# Shaping a nanobody against alkylmercury lyase

A leucine at the end of a helix marks this site on alkylmercury lyase from Mycobacteriaceae. A loop bearing an aspartate follows it, and another helix lies alongside.

Target sequence: MRVEILSSSDCPNAAAAHELLVDCLAVLGIDTAIVERVGPFPSPSVLIDGTDVMCPDQPPTGDFCRLDLPTRELIFAALRRAVAAES

Starting nanobody: QVKLEESGGGSVQAGGSLRLSCAASGHIPKAARMGWFRQVPGKEREGVARIHTIFGIPWYADSVRDRFTISQDNAKNTVYLQMNSLKLEDTAIYYCTLRYVDYTSGRRTIRVWGQGTQVTVSS

A model of the two together, with the target as the first chain:
């Protein structure tokens, strides 16, 4: 599986999203490294296998700050799907 | 620190069934992948089945899909492999295995093996 966090330098919530993602991976015993990407993205965006856990129907496009974070439940659900897709 | 004890191996006629058990003891990780590999002498070990201990999601090798079922009893830290419709080619040493991430020494993946149990399928 591929685990990514997308951020912009001027947005306030990237560190909190990163910390939540690290905790979720640790609790689930998932050894995948987090790929950090900084650029003109909706910030923060947590992607599991290229899919935004908060907006799974849309690619992460645009350059704006998110005021909300993905919940633990959304991250767990995305990680559960990624584990199920591994062969 | 974690130890695996297999049981339930033996001899059975083709078309028969066996149930393997693997009990984990010692310092058991909260999240792991537990399951079985098998080895025919002179060949490499091959994965048979595994389960994610938190999500309960199983995986099966194509050669055993629909015949083998993996399950877990988290209260006993035990996984089970129900082997049905056994074939001659299922004859092997079956090794229980547990894979987890050790965060005390960085993010290191650790794999633990049982001693193995013989399964023999005869015609």
């Amino acid at each position: 599986m591929r685990v990514e966090i997308l951020s912009s330098s001027d947005c306030p919530n990237a560190a909190a999203a990163h910390e939540l993602l690290v905790d979720c991976l640790a609790v689930l015993g998932i050894d995948t490294a987090i790929v950090e990407r900084v650029g003109p993205f909706p910030s923060p965006s947590v992607l599991i296998d290229g899919t935004d856990v908060m907006c799974p129907d849309q690619p992460p496009t645009g350059d704006f700050c998110r005021l909300d974070l993905p919940t633990r439940e959304l991250i767990f659900a995305a990680l559960r799907r990624a584990v199920a897709a591994e062969s | 620190q974690v130890k695996l004890e297999e049981s339930g191996g033996g001899s059975v006629q083709a078309g028969g069934s066996l149930r393997l058990s693997c009990a984990a003891s010692g310092h058991i990780p909260k999240a792991a992948r537990m399951g079985w590999f098998r080895q025919v002498p002179g060949k490499e070990r091959e994965g048979v089945a595994r389960i994610h201990t938190i999500f309960g999601i199983p995986w099966y090798a194509d050669s055993v899909r629909d015949r083998f079922t993996i399950s877990q009893d988290n209260a006993k830290n035990t996984v089970y492999l129900q082997m049905n419709s056994l074939k001659l080619e299922d004859t092997a040493i079956y090794y229980c295995t547990l894979r987890y991430v050790d965060y005390t020494s960085g993010r290191r993946t650790i794999r633990v093996w049982g001693q193995g149990t013989q399964v023999t399928v005869s015609s």

All structures and binding outcomes here are computed predictions, with no experimental measurement behind them. Residues are numbered sequentially along each chain, not by an antibody scheme. Each step makes a substitution in one of the nanobody's binding loops (CDR1, CDR2 or CDR3) and is compared with the best design so far.

## Step 1: I57->T

Problem: Predict the consequence of I57->T for target engagement.

Solution: Probably weaker engagement. In CDR2, I57 rests against target R80, V83 and A84, while the threonine variant cannot be placed reliably. A smaller, polar side chain may cover this helix face poorly. Isoleucine stays.

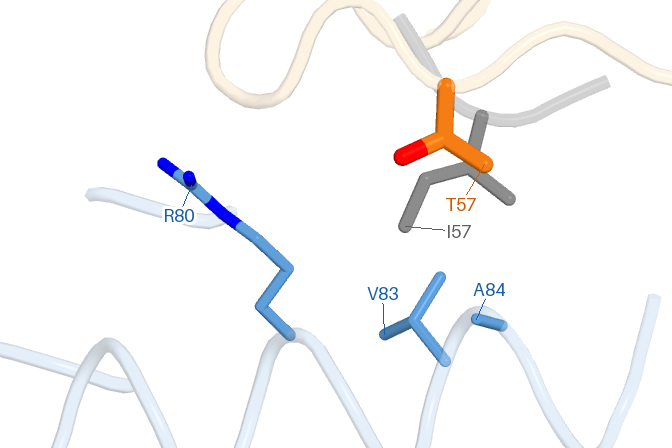
I57->T near target R80, V83 and A84, with the old side chain gray, the new one orange and target residues blue. In every panel, a dashed line is a polar contact in that particular model; the text counts only contacts that most of the models share.

## Step 2: Y103->H

Problem: What would you expect Y103->H to do to binding strength, if anything?

Solution: Probably nothing. Histidine keeps this CDR3 position against target A26 but loses tyrosine's hydrogen bond to the target's I30 backbone, suggesting that the bond contributes little. The substitution is not kept.

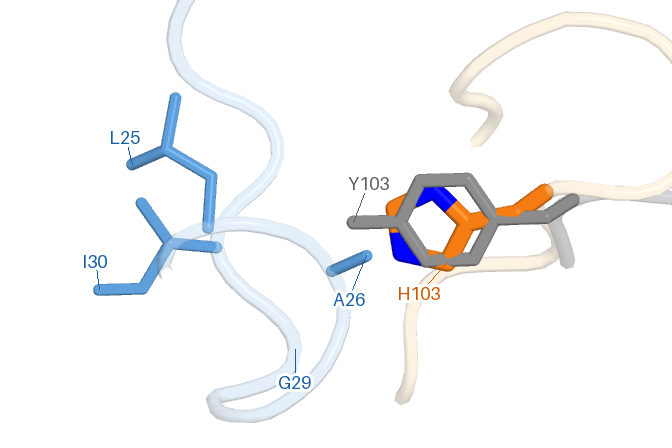
Y103->H beside target L25, A26, G29 and I30.

## Step 3: R107->G

Problem: Identify the impact of R107->G on binding strength.

Solution: Predicted strength decreases. R107 in CDR3 lies against target D31 and hydrogen-bonds to the backbone of target I30, D31 and T32. With glycine, no dependable binding arrangement emerges, perhaps because it removes the side chain and loosens the loop. Arginine remains.

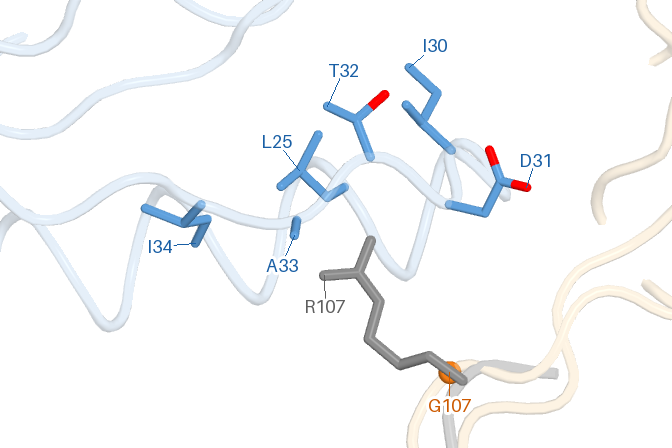
R107->G with target L25 and I30 through I34.

## Step 4: H52->Y

Problem: Is it true that H52->Y would leave binding unaffected?

Solution: No, binding is predicted to drop. H52 in CDR2 hydrogen-bonds to the target's L28 backbone and touches target V83. The tyrosine variant's placement is uncertain, but its longer side chain may not fit where histidine does. Histidine is retained.

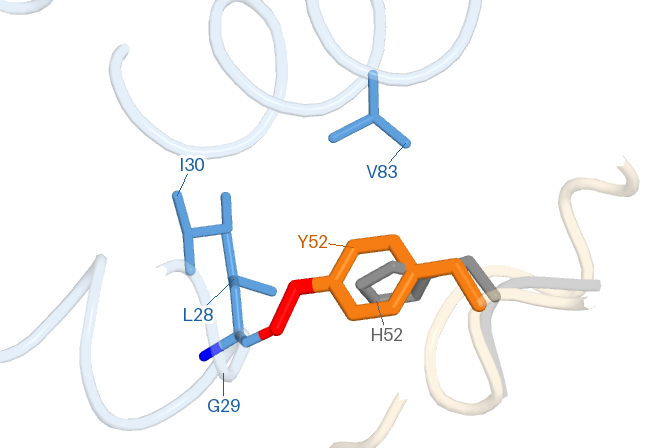
H52->Y amid target L28, G29, I30 and V83.

## Step 5: I54->F

Problem: Suppose someone swaps in I54->F. Would that be an upgrade for binding?

Solution: Yes, a predicted upgrade. Isoleucine at this CDR2 position meets target L28, and phenylalanine keeps that contact while reaching target F76. The larger ring plausibly buries more hydrophobic surface between the helices. F54 carries forward.

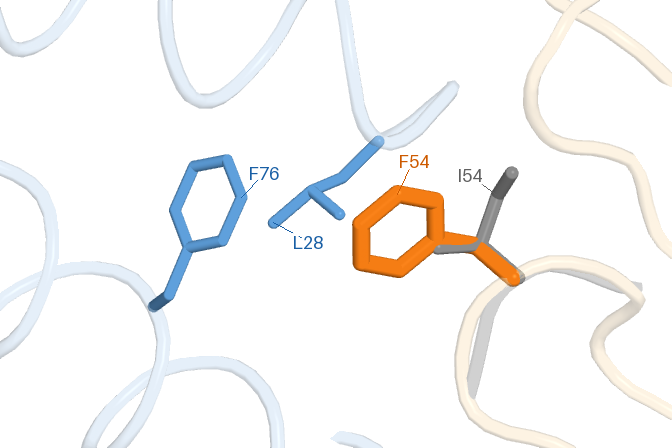
I54->F next to target L28 and F76.

## Step 6: A31->G

Problem: How would you describe the impact of A31->G on binding?

Solution: Negligible, most likely. A31 in CDR1 nestles against target L28, whereas glycine only grazes target V27, L28 and G29. New hydrogen bonds may compensate, linking binder R33 and Y103 to the backbone of target G29 and L25, respectively. Alanine stays.

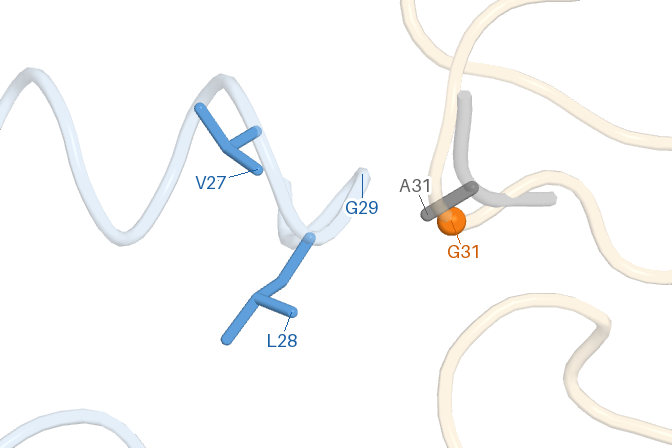
A31->G opposite target V27, L28 and G29.

## Step 7: Y103->I

Problem: Predict the consequence of Y103->I for target engagement.

Solution: Probably stronger engagement. Isoleucine stays against target A26 without the hydrogen bond to target I30, and its CDR3 neighbors shift. Binder V101 reaches target A26, while binder R107 gives up contacts along target I30 to T32 to touch target V22 and form a salt bridge with target D23. A branched aliphatic side chain may let the loop settle better on the helix. I103 is adopted.

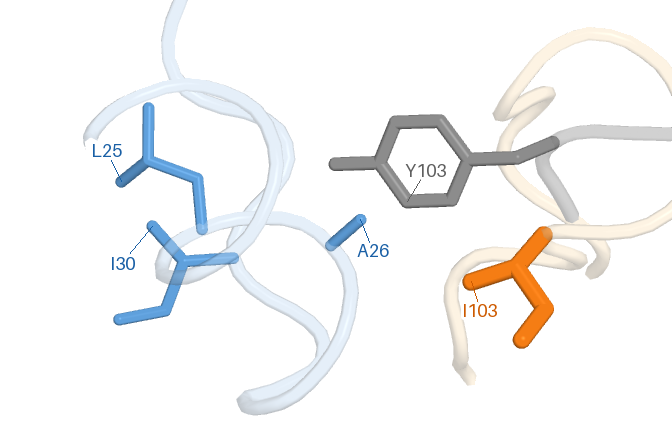
Y103->I with target L25, A26 and I30.

## Step 8: R107->N

Problem: What would you expect R107->N to do to binding strength?

Solution: Probably strengthen it. Asparagine keeps this CDR3 position against target A26 but loses arginine's contact with target V22 and salt bridge to target D23. The contacts do not explain the gain. The earlier glycine test came before the loop's contacts shifted, so the two are not directly comparable. N107 is kept.

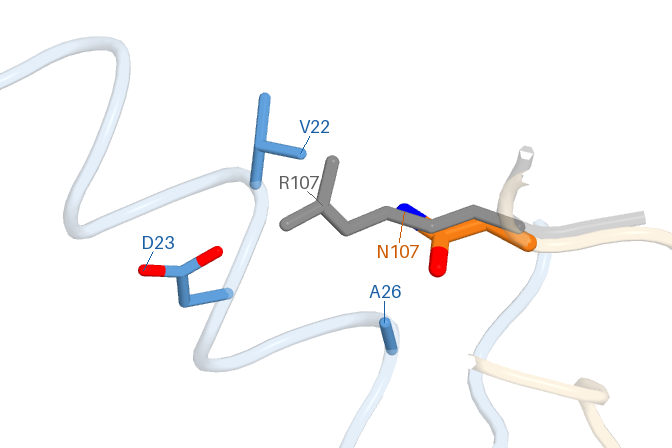
R107->N near target V22, D23 and A26.

## Step 9: A31->G

Problem: Identify the impact of A31->G now that I103 and N107 are present.

Solution: Predicted binding strength decreases sharply. Glycine trades CDR1's packing on target L28 for a backbone hydrogen bond with target V27. Binder R33 also loses its salt bridge to target E86, binder H52 leaves target V83, and binder V101 leaves target D31. The compensating bonds of step 6 do not appear, which may be why a once-neutral substitution is now costly. Alanine remains.

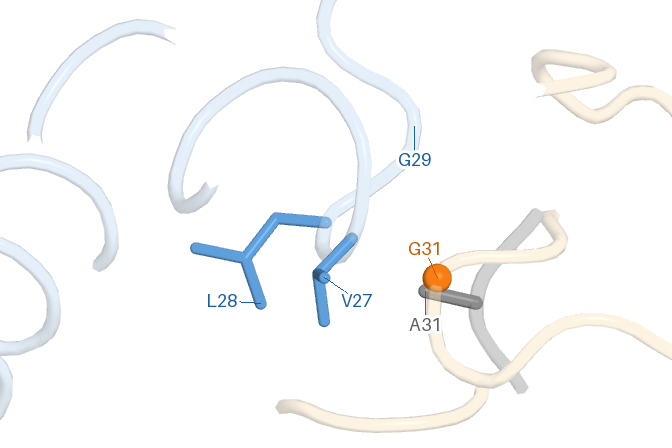
A31->G beside target V27, L28 and G29.

## Step 10: I103->Y

Problem: Is it true that I103->Y would leave binding unaffected?

Solution: No, predicted binding falls steeply. In CDR3, I103 now covers target A26 and V27, but tyrosine holds only A26, and binder T109 stops packing against target D31. This supports the idea that isoleucine fits the helix better than a ring. I103 stays.

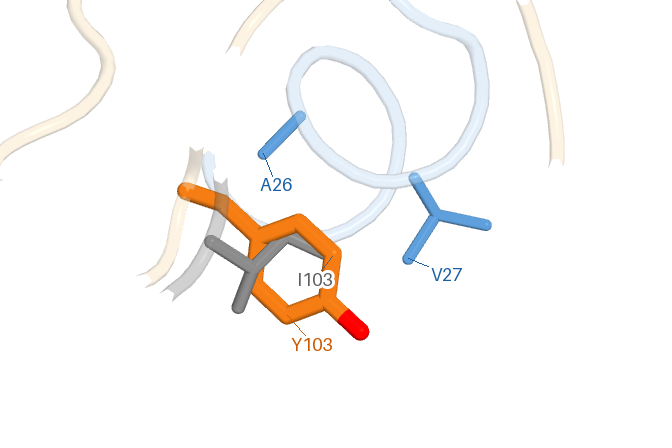
I103->Y facing target A26 and V27.

## Step 11: R99->K

Problem: Suppose someone swaps in R99->K. Would that be an upgrade?

Solution: Yes, binding is expected to improve. Both side chains at this CDR3 position form a salt bridge with target D31. Lysine's smaller charged tip might fit more easily, though the contacts show no difference. K99 carries forward.

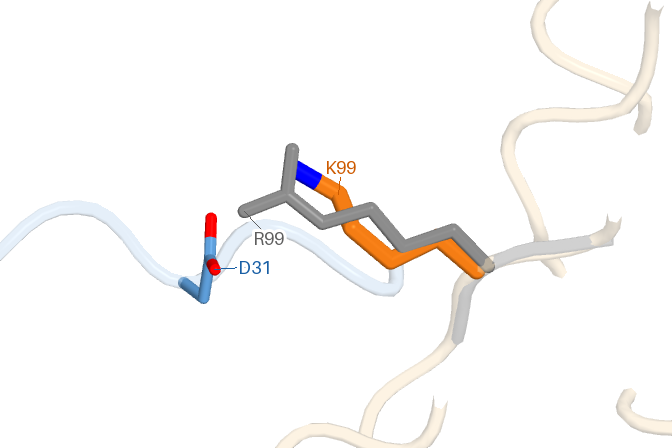
R99->K with target D31.

## Step 12: R33->Y

Problem: How would you describe the impact of R33->Y on binding?

Solution: Positive, most likely. CDR1 loses its salt bridge to target E86, and tyrosine merely brushes target G29, I30, V83 and E86. Binder H52 also leaves target V83. These changes do not account for the improvement, although burying an arginine can cost more than its salt bridge returns. Y33 is adopted.

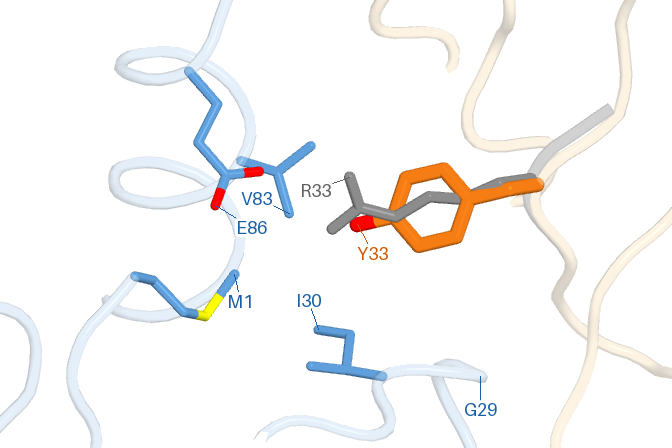
R33->Y among target M1, G29, I30, V83 and E86.

## Step 13: T109->Y

Problem: Predict the consequence of T109->Y for target engagement.

Solution: Probably weaker engagement. T109 in CDR3 both touches and hydrogen-bonds to target D31, while tyrosine only touches it. Binder V101 loses target D31, binder I103 loses target V27, and binder P58's backbone loses a hydrogen bond to target S87. The bulky ring may unseat the binder. Threonine is retained.

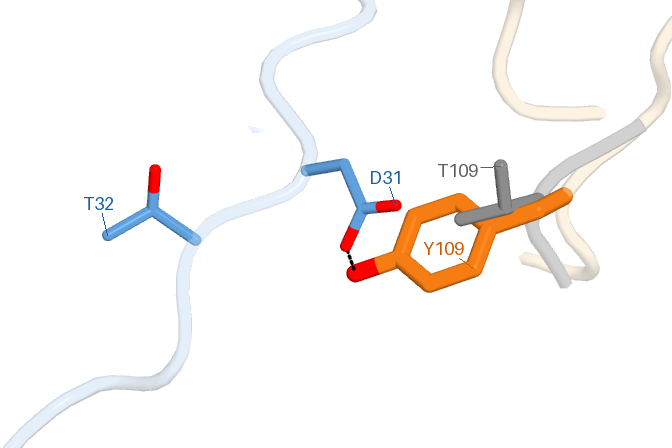
T109->Y near target D31 and T32.

## Step 14: V101->D

Problem: What would you expect V101->D to do to binding strength?

Solution: Probably weaken it greatly. V101 in CDR3 spans target A26, G29 and D31. Aspartate keeps A26 and G29, but both it and binder T109 lose D31, likely through repulsion between the negative charges. Binder N107 picks up contact with target A26, apparently too little to compensate. Valine stays.

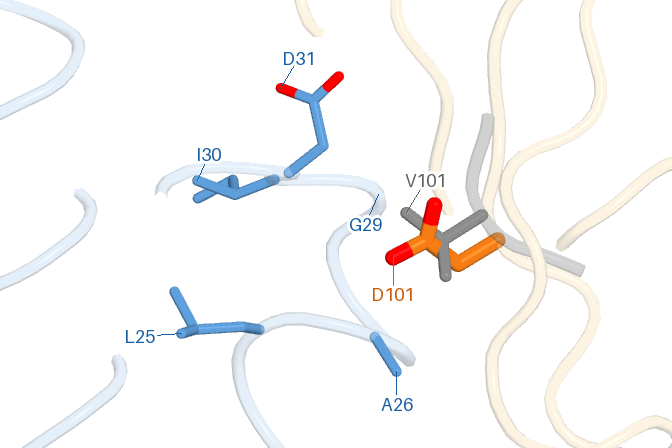
V101->D with target L25, A26, G29, I30 and D31.

## Step 15: F55->M

Problem: Identify the impact of F55->M on binding strength.

Solution: Predicted strength decreases. F55 in CDR2 sits among target L28, L79, R80 and V83. Methionine preserves the backbone hydrogen bond to R80 and most of the packing, but misses L79. Binder F54 also loses target F76, and binder I57 loses target R80, suggesting that the rigid ring supports its neighbors. Phenylalanine remains.

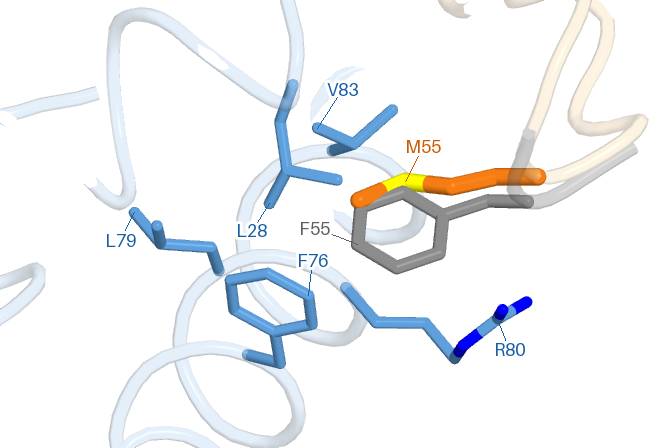
F55->M amid target L28, F76, L79, R80 and V83.

## Step 16: Y33->P

Problem: Is it true that Y33->P would leave binding unaffected?

Solution: No, a large drop is predicted. Of tyrosine's light contacts in CDR1, proline keeps only target G29. Binder I103 lifts off target A26 and V27, and binder P58 loses its bond to target S87. Proline's constrained backbone may distort the surrounding structure. Tyrosine stays.

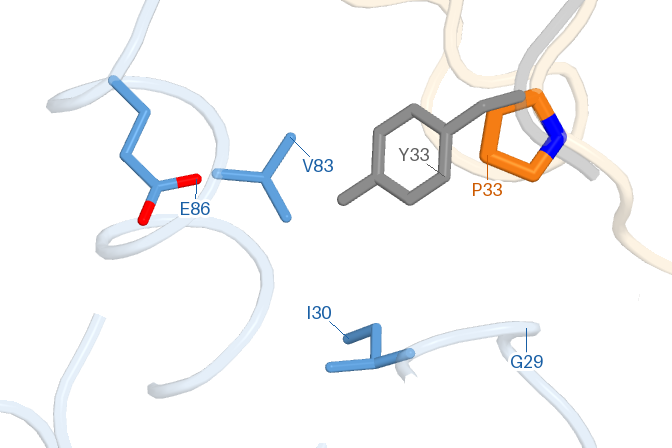
Y33->P near target G29, I30, V83 and E86.

## The resulting design

The best design overall carries R33->Y/I54->F/R99->K/Y103->I/R107->N. It is predicted to bind far better than the starting nanobody, with a confidently modelled interface.

Final sequence: QVKLEESGGGSVQAGGSLRLSCAASGHIPKAAYMGWFRQVPGKEREGVARIHTFFGIPWYADSVRDRFTISQDNAKNTVYLQMNSLKLEDTAIYYCTLKYVDITSGNRTIRVWGQGTQVTVSS

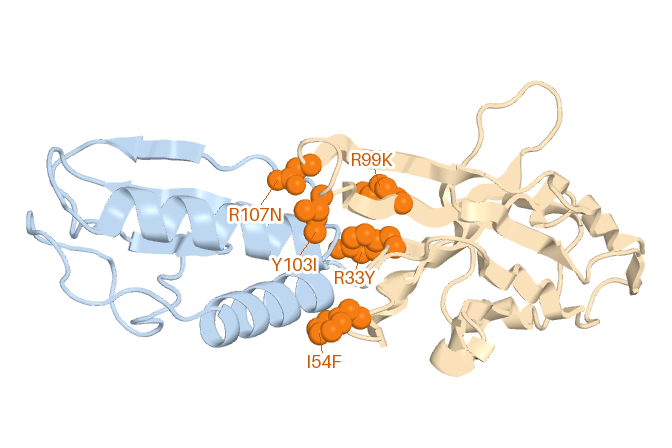
The final complex, with the target pale blue, the binder pale orange and side chains that differ from the start as orange spheres.

## What this target wants

The predictions favor hydrophobic coverage of target L28 and the neighboring helix, from F76 to A84. The binder supplies this with phenylalanines at 54 and 55, isoleucine at 57 and alanine at 31, while its H52 hydrogen-bonds to the target backbone.

Around target A26 and V27, they favor aliphatic side chains, namely binder V101 and I103. Target D31 is best met by binder K99's positive charge and T109's small hydroxyl-bearing side chain. Salt bridges to target D23 and E86 appear dispensable, since asparagine at binder 107 and tyrosine at binder 33 each fare better than arginine.

In the binder, the predictions argue against negative charge at 101, tyrosine at 52, 103 or 109, threonine at 57, methionine at 55 and proline at 33. Glycine at 31 or 107 is also risky, and a substitution that looks harmless may need retesting once other positions change.